# Design review: a minibinder for a bacterial MarR family protein

The starting design is a 93-residue minibinder that meets its target, a bacterial MarR family protein, with helices 1 and 3 and a long N-terminal loop.

Target sequence: MTRWSFLTTHARVLLIIAGEPDIRLRDIATALGITERRAHAVVADLVDNDYVNRQRVGRRNRYEIQSQRQINDDVIALNIGDLLDLLVRTSAKSGNIDGD

Starting design: SLFDAEIDEHNPYYRILDKEDRKLYNETSIAILRTVIAIAKGDLKNAKRYFKSLKKSRKAVRKRMKNKKVRKAALKELDNFIEVFEEEIAELQ

The predicted pose of the binder on its target:
């Protein structure tokens, strides 16, 4: 069920959200092989750091990636959109993030 | 950082790795991210340097990871990164 990745859980959640902006927390948890509570914590981190906006639409959340948000740390210094663009290409080849 | 592998307690495969394999995992993850950053910035010199480190890490994964399923998945992911990075670096030249 859980696939191997050299990408962190936060990066993988961003990739999942980029491909399915109205995904449920339960489905994020299933895709990563983690608990729903853990998936909620990861999403909350992304929202709290302004990488993702979360809106309630009916009974589901809808997410918007803040592509212009800069990632500013010692290892990563680019905006989130540029990071995702390159990672999506590698994920499409590896199957780390797919719709099955 | 939320996006480096230094502390990824949410990854169940990371938890079963021994100390040497965790060090290799962390170095490999960092090499991937640094190569991505250098490519995105058009920094050819650093992109080539970090990409070389990534290819060394692939050799170490192939040689030292004993779990067949983990090794196969790791090598598949690395081959995909390497293929993309070769193309991107060639376009910077």
């Amino acid at each position: 069920m859980t696939r191997w990745s050299f990408l962190t859980t936060h990066a993988r959640v961003l990739l999942i959200i980029a491909g399915e902006p109205d995904i449920r927390l339960r489905d994020i948890a299933t895709a990563l092989g983690i608990t729903e509570r853990r998936a909620h914590a990861v999403v909350a981190d992304l929202v709290d750091n302004d990488y993702v906006n979360r809106q309630r639409v009916g009974r589901r959340n809808r997410y918007e990636i803040q592509s212009q948000r800069q990632i500013n740390d010692d290892v990563i210094a680019l905006n989130i959109g540029d990071l995702l663009d390159l990672l999506v290409r590698t994920s499409a080849k590896s199957g780390n993030i797919d719709g099955d | 950082s939320l996006f480096d592998a230094e502390i990824d307690e949410h990854n169940p495969y990371y938890r079963i790795l021994d100390k040497e394999d965790r060090k290799l995992y962390n170095e490999t993850s960092i090499a991937i991210l640094r190569t991505v950053i250098a490519i995105a910035k058009g920094d050819l010199k650093n992109a080539k340097r970090y990409f070389k480190s990534l290819k060394k890490s692939r050799k170490a994964v192939r040689k030292r990871m004993k779990n067949k399923k983990v090794r196969k998945a790791a090598l598949k992911e690395l081959d995909n990164f390497i293929e993309v990075f070769e193309e991107e670096i060639a376009e910077l030249q």

The binder's two helices enclose Trp4 and Phe6 of the target's N-terminal loop. They continue across a hydrophobic surface that includes target Leu78 and Leu86, with salt bridges to target Arg89 and Lys93. The binder's loop reaches toward target Thr8, His10 and Arg38. Every structure and binding outcome here is computed, and none comes from an experiment.

Each trial mutates the parent sequence, meaning the best design so far, and is judged against it.

## 1. Ala40Val

Ala40Val, in helix 1, gives a predicted gain and is carried forward. Alanine only grazes target Leu78, whereas valine rests against target Leu78, Asp82 and Leu86. The small branched side chain probably fills space that alanine leaves open.

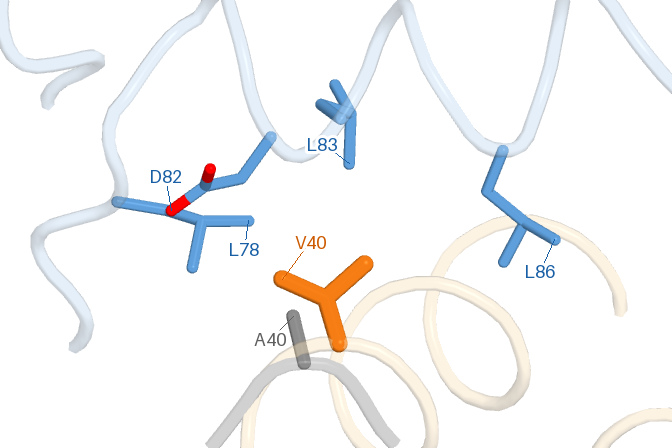
Ala40Val, with the old side chain gray, the new one orange, and target Leu78, Asp82, Leu83 and Leu86 blue. Dashes in these pictures mark polar contacts in a single prediction; only those that persist from model to model count as bonds in the text.

## 2. Val40Phe

Val40Phe brings a large predicted loss. Valine fits among target Leu78, Asp82 and Leu86, but the phenylalanine variant cannot be placed reliably on the target. Together with trial 1, this suggests room for a modest side chain but not for a ring.

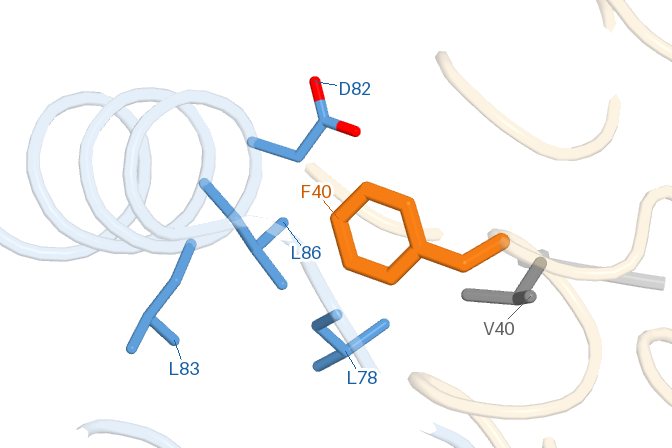
Val40Phe beside target Leu78, Asp82, Leu83 and Leu86.

## 3. Lys76Ala

In helix 3, Lys76Ala is predicted to be deleterious. Lysine leans on target Gly95, while alanine makes no lasting contact, so length may matter here. Binder His10 also loses its packing against target Thr9 and Val42.

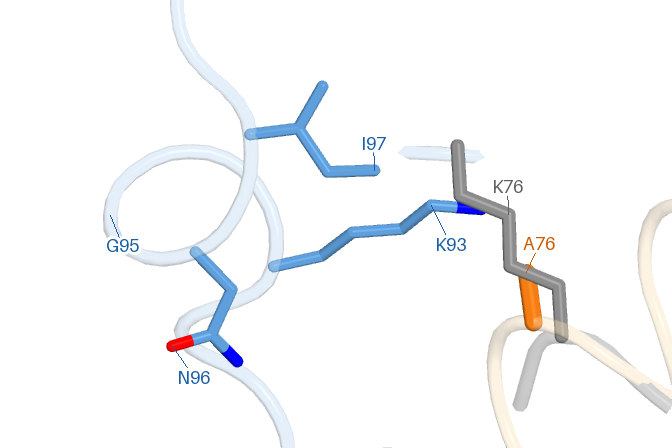
Lys76Ala with target Lys93, Gly95, Asn96 and Ile97.

## 4. Tyr25Trp

Tyr25Trp, in helix 1, is a predicted loss. Tyrosine lies against target Trp4, Ser5 and Phe6 and hydrogen-bonds to the backbone of Ser5 and Phe6. With tryptophan the binding arrangement is uncertain, perhaps because the indole is bulkier and lacks the hydroxyl.

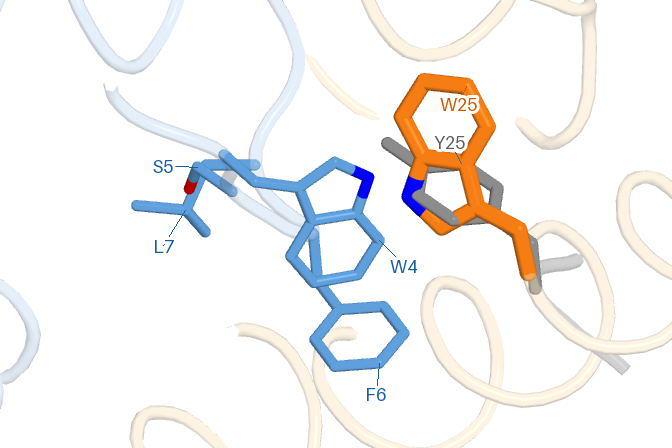
Tyr25Trp with target Trp4, Ser5, Phe6 and Leu7.

## 5. Phe85Tyr

A predicted loss follows from Phe85Tyr in helix 3. Phenylalanine brushes target Thr90, while tyrosine settles against target Leu86 and the binder's N-terminus gains contacts. These changes do not explain the loss.

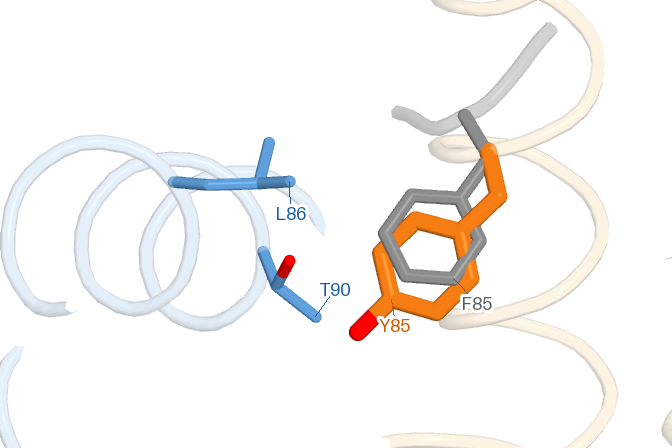
Phe85Tyr near target Leu86 and Thr90.

## 6. Leu78Val

Leu78Val, in the binder's helix 3, is predicted to be strongly deleterious. Leucine helps surround target Phe6, and the variant yields no dependable complex. Valine is shorter and less suited to a helix, and either property could disturb this pocket.

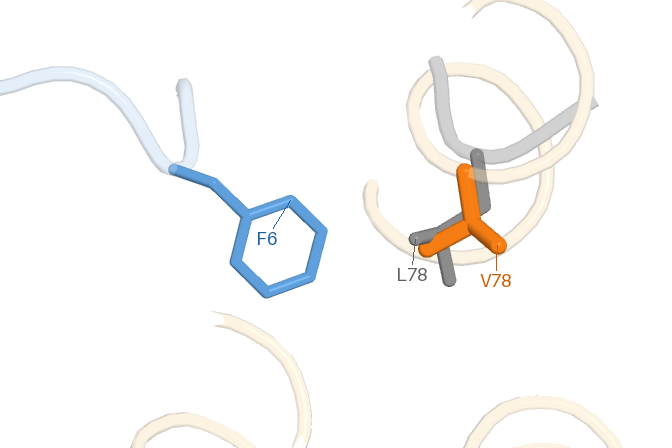
Binder mutation Leu78Val next to target Phe6.

## 7. Glu88Gln

Glu88Gln, late in helix 3, produces a predicted loss. Glutamine still touches target Leu86 but gives up glutamate's packing and salt bridge with target Arg89. Since the two side chains are similar in size, the missing charge is the likely cause.

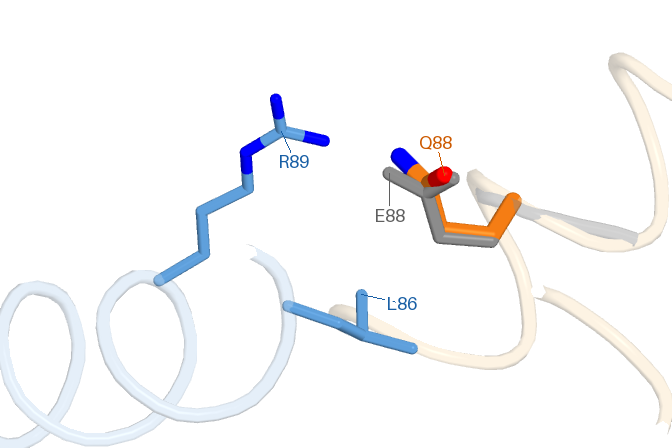
Glu88Gln with target Leu86 and Arg89.

## 8. Pro12Arg

The loop mutation Pro12Arg causes a large predicted loss. Proline sits against target Ile34, whereas the variant's position on the target is unresolved. Proline's rigidity may hold the loop in a shape that flexible, charged arginine cannot maintain.

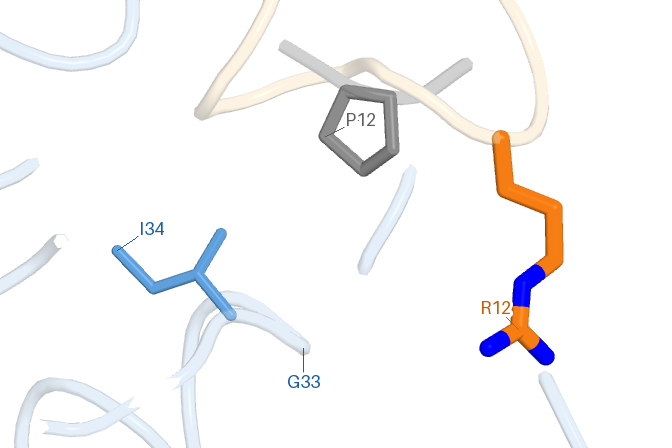
Pro12Arg overlaid on the parent's pose, with target Gly33 and Ile34.

## 9. His10Phe

His10Phe, in the binder's loop, is predicted to be deleterious. Phenylalanine keeps histidine's contacts with target Thr9 and Val42 and adds target His10 and Arg38. The broader packing brings no predicted benefit, and the reason is unclear.

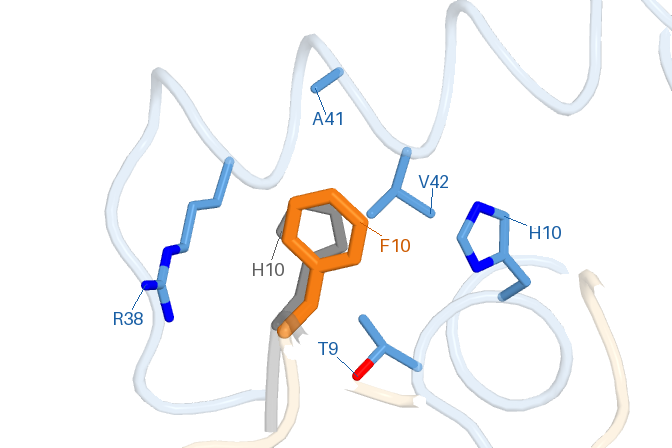
Binder mutation His10Phe among target Thr9, His10, Arg38, Ala41 and Val42.

## 10. Ala5Gly

Ala5Gly is predicted to be beneficial and joins the parent sequence. Either residue at this loop position only skims target Thr8. Elsewhere, binder Glu77 gains packing and a hydrogen bond with target Trp4, while binder Asp8 and His10 let go of target Thr9. Glycine's flexibility may allow the complex to settle differently.

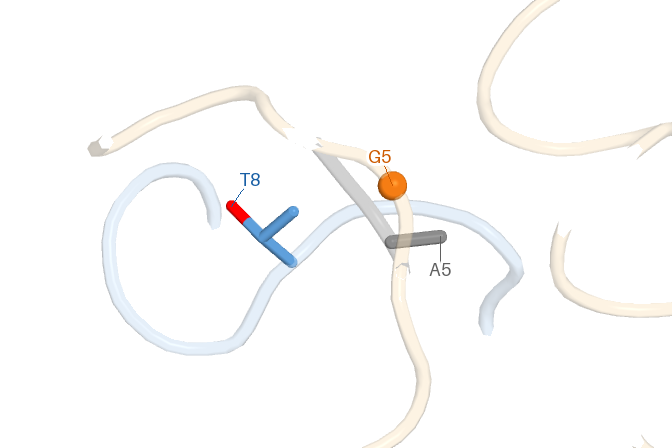
Ala5Gly near target Thr8.

## 11. Ile16Arg

For Ile16Arg, also in the loop, the predicted loss is large. Neither side chain contacts the target consistently. However, binder Tyr25 loses its packing with target Ser5 and binder Glu77 parts from target Trp4, although binder His10 regains target Thr9. Isoleucine may support the binder's own fold around this site.

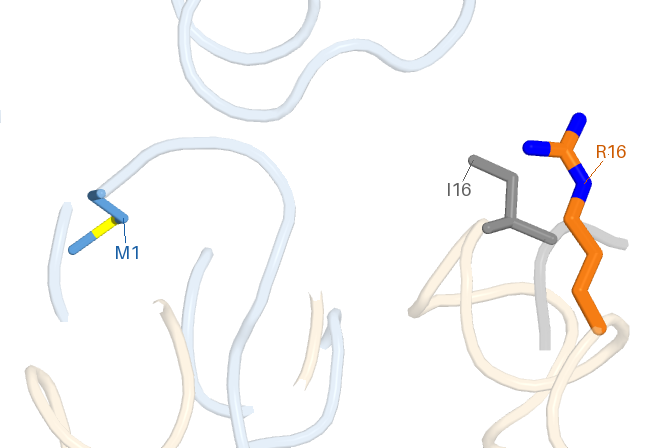
Ile16Arg with target Met1.

## 12. Asp8Glu

Asp8Glu is predicted to be strongly deleterious. In the parent sequence, this loop aspartate forms a salt bridge with target Arg38, but no trustworthy complex emerges with glutamate. The charge is unchanged, which points to side-chain length or loop geometry.

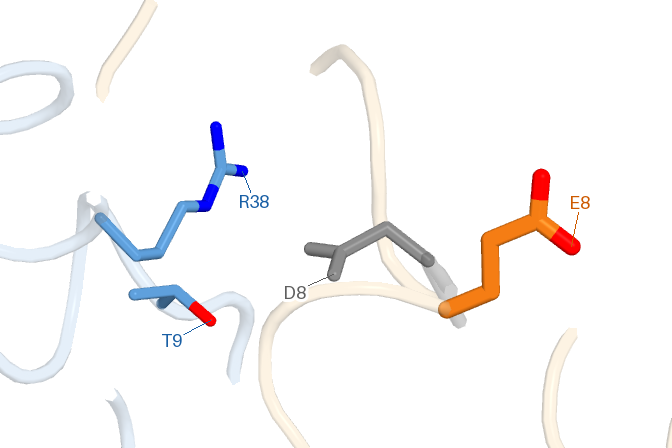
Asp8Glu overlaid on the parent's pose, with target Thr9 and Arg38.

## 13. Leu33Tyr

Leu33Tyr, in helix 1, yields a predicted gain and is kept. Leucine has no persistent target contact in the parent sequence. Tyrosine reaches target Leu7, Thr8 and Ala11 and hydrogen-bonds to both the backbone and side chain of Thr8. A ring with a polar tip appears well matched to this partly polar surface.

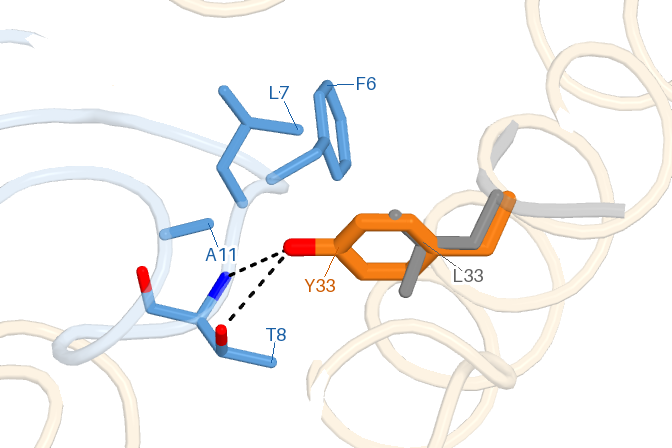
Leu33Tyr with target Phe6, Leu7, Thr8 and Ala11.

## 14. Val36Ala

Val36Ala, one helical turn along, is predicted to be beneficial and enters the parent sequence. Valine presses against target Leu83 and Leu86, while alanine only lightly meets these and target Leu87. Reduced contact does not itself explain the gain, though a smaller residue may let its neighbors seat better.

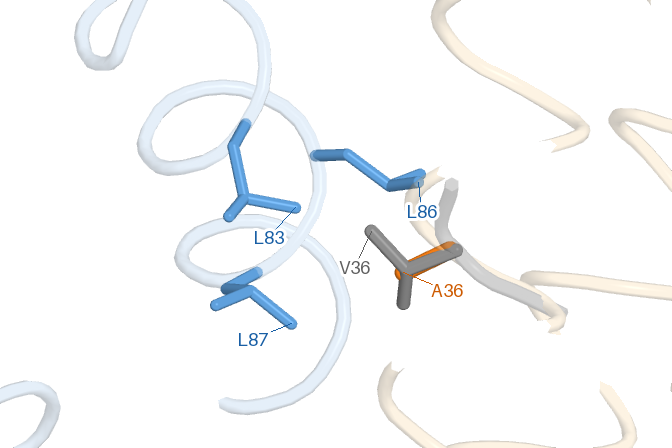
Val36Ala facing target Leu83, Leu86 and Leu87.

## 15. Phe81Tyr

Phe81Tyr, in helix 3, results in a predicted loss. Both rings contact target Leu7 and Thr90, while binder Glu77 shifts its packing from target Trp4 to Phe6. The added hydroxyl may be poorly accommodated in these largely nonpolar surroundings.

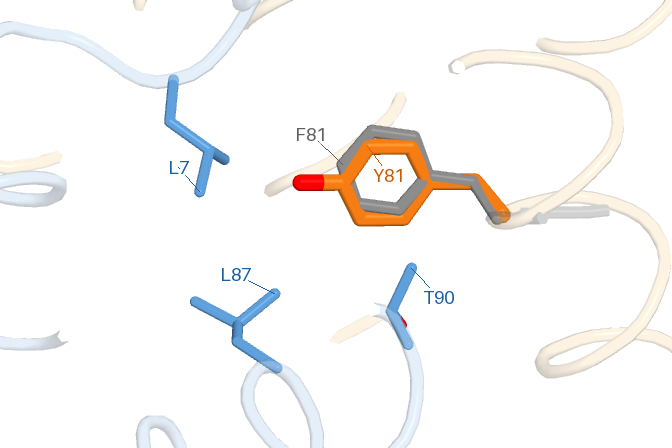
Phe81Tyr with target Leu7, Leu87 and Thr90.

## 16. Ile32Phe

A large predicted loss accompanies Ile32Phe in helix 1. Isoleucine touches target Phe6, but phenylalanine instead meets target Leu7, Leu87 and Thr90. Binder Glu77 also loses its hydrogen bond to target Trp4, suggesting that the ring rearranges the pocket holding the target's loop.

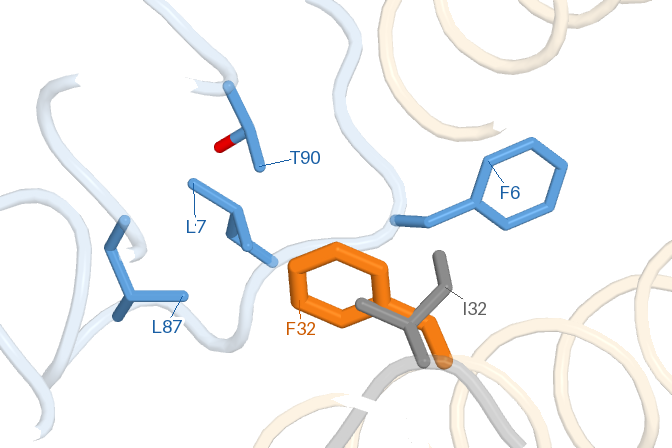
Ile32Phe among target Phe6, Leu7, Leu87 and Thr90.

## 17. Tyr13Leu

Tyr13Leu, in the loop, is predicted to be deleterious. Tyrosine lies against target Thr2 and Trp4 and hydrogen-bonds to the Thr2 backbone. Leucine retains only the Trp4 contact, and binder Leu17 and Glu77 each lose an interaction with that tryptophan. A looser hold on the target's N-terminus is a plausible cause.

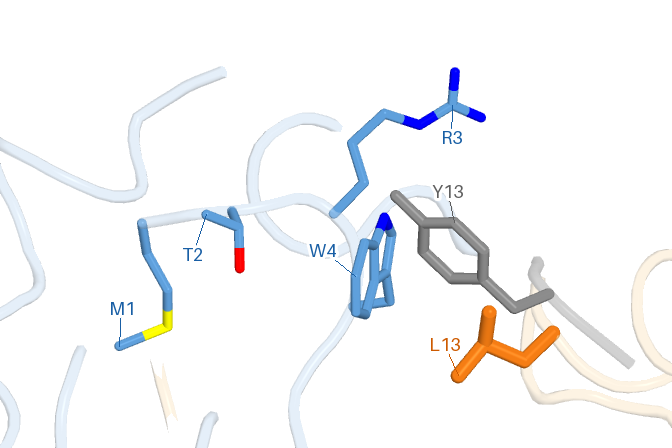
Tyr13Leu with target Met1, Thr2, Arg3 and Trp4.

## 18. Phe81Ala

Phe81Ala is predicted to be roughly neutral, and the parent sequence stands. Alanine keeps the contact with target Thr90 but loses target Leu7, while other contacts shift in both directions. The ring seems dispensable, so tyrosine's penalty more likely comes from its hydroxyl than from any need for phenylalanine.

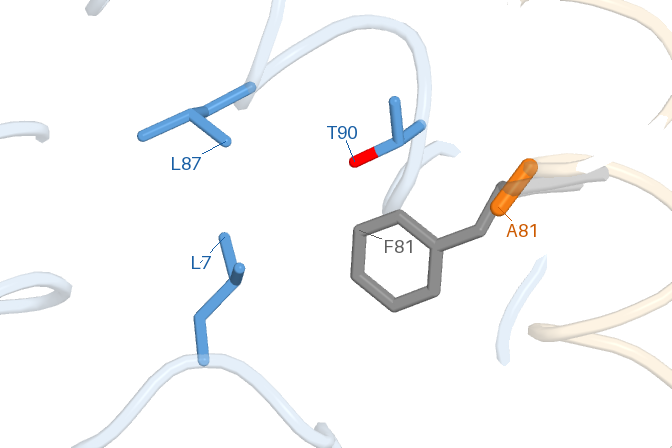
Phe81Ala with target Leu7, Leu87 and Thr90.

## The final design and what the target wants

The best design is Ala5Gly/Leu33Tyr/Val36Ala/Ala40Val, a large predicted gain over the start, with a confidently modelled interface.

Final design: SLFDGEIDEHNPYYRILDKEDRKLYNETSIAIYRTAIAIVKGDLKNAKRYFKSLKKSRKAVRKRMKNKKVRKAALKELDNFIEVFEEEIAELQ

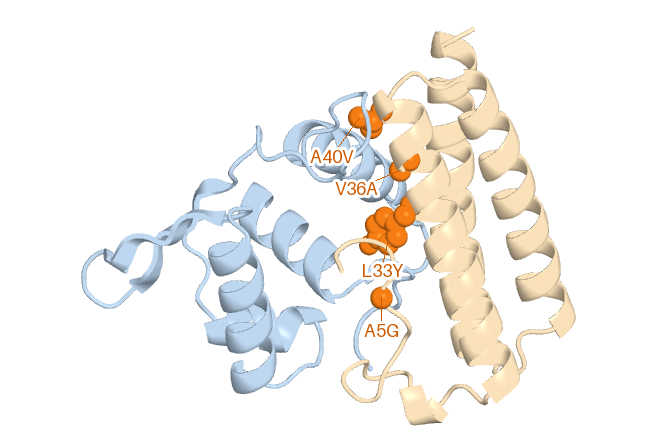
The final complex, with the target pale blue, the binder pale orange and the mutated side chains as orange spheres.

The predictions favor a close-fitting enclosure for target Trp4 and Phe6. On the binder, that means aliphatic Ile32 and Leu78 for packing, with Tyr13, Tyr25, Tyr33 and Glu77 hydrogen-bonding along the target's N-terminal loop. Against the target's leucine-rich surface they favor small residues, alanine at binder position 36 and valine at 40, and opposite target Arg89 they favor a negative charge at 88.

In the binder's loop, the predictions prefer glycine at 5 and keeping Asp8, His10, Pro12 and Ile16. In helix 3 they support keeping Lys76, while position 81 tolerates alanine. They argue against phenylalanine at 32 or 40, tryptophan at 25, valine at 78, and an added hydroxyl on the rings at 81 or 85.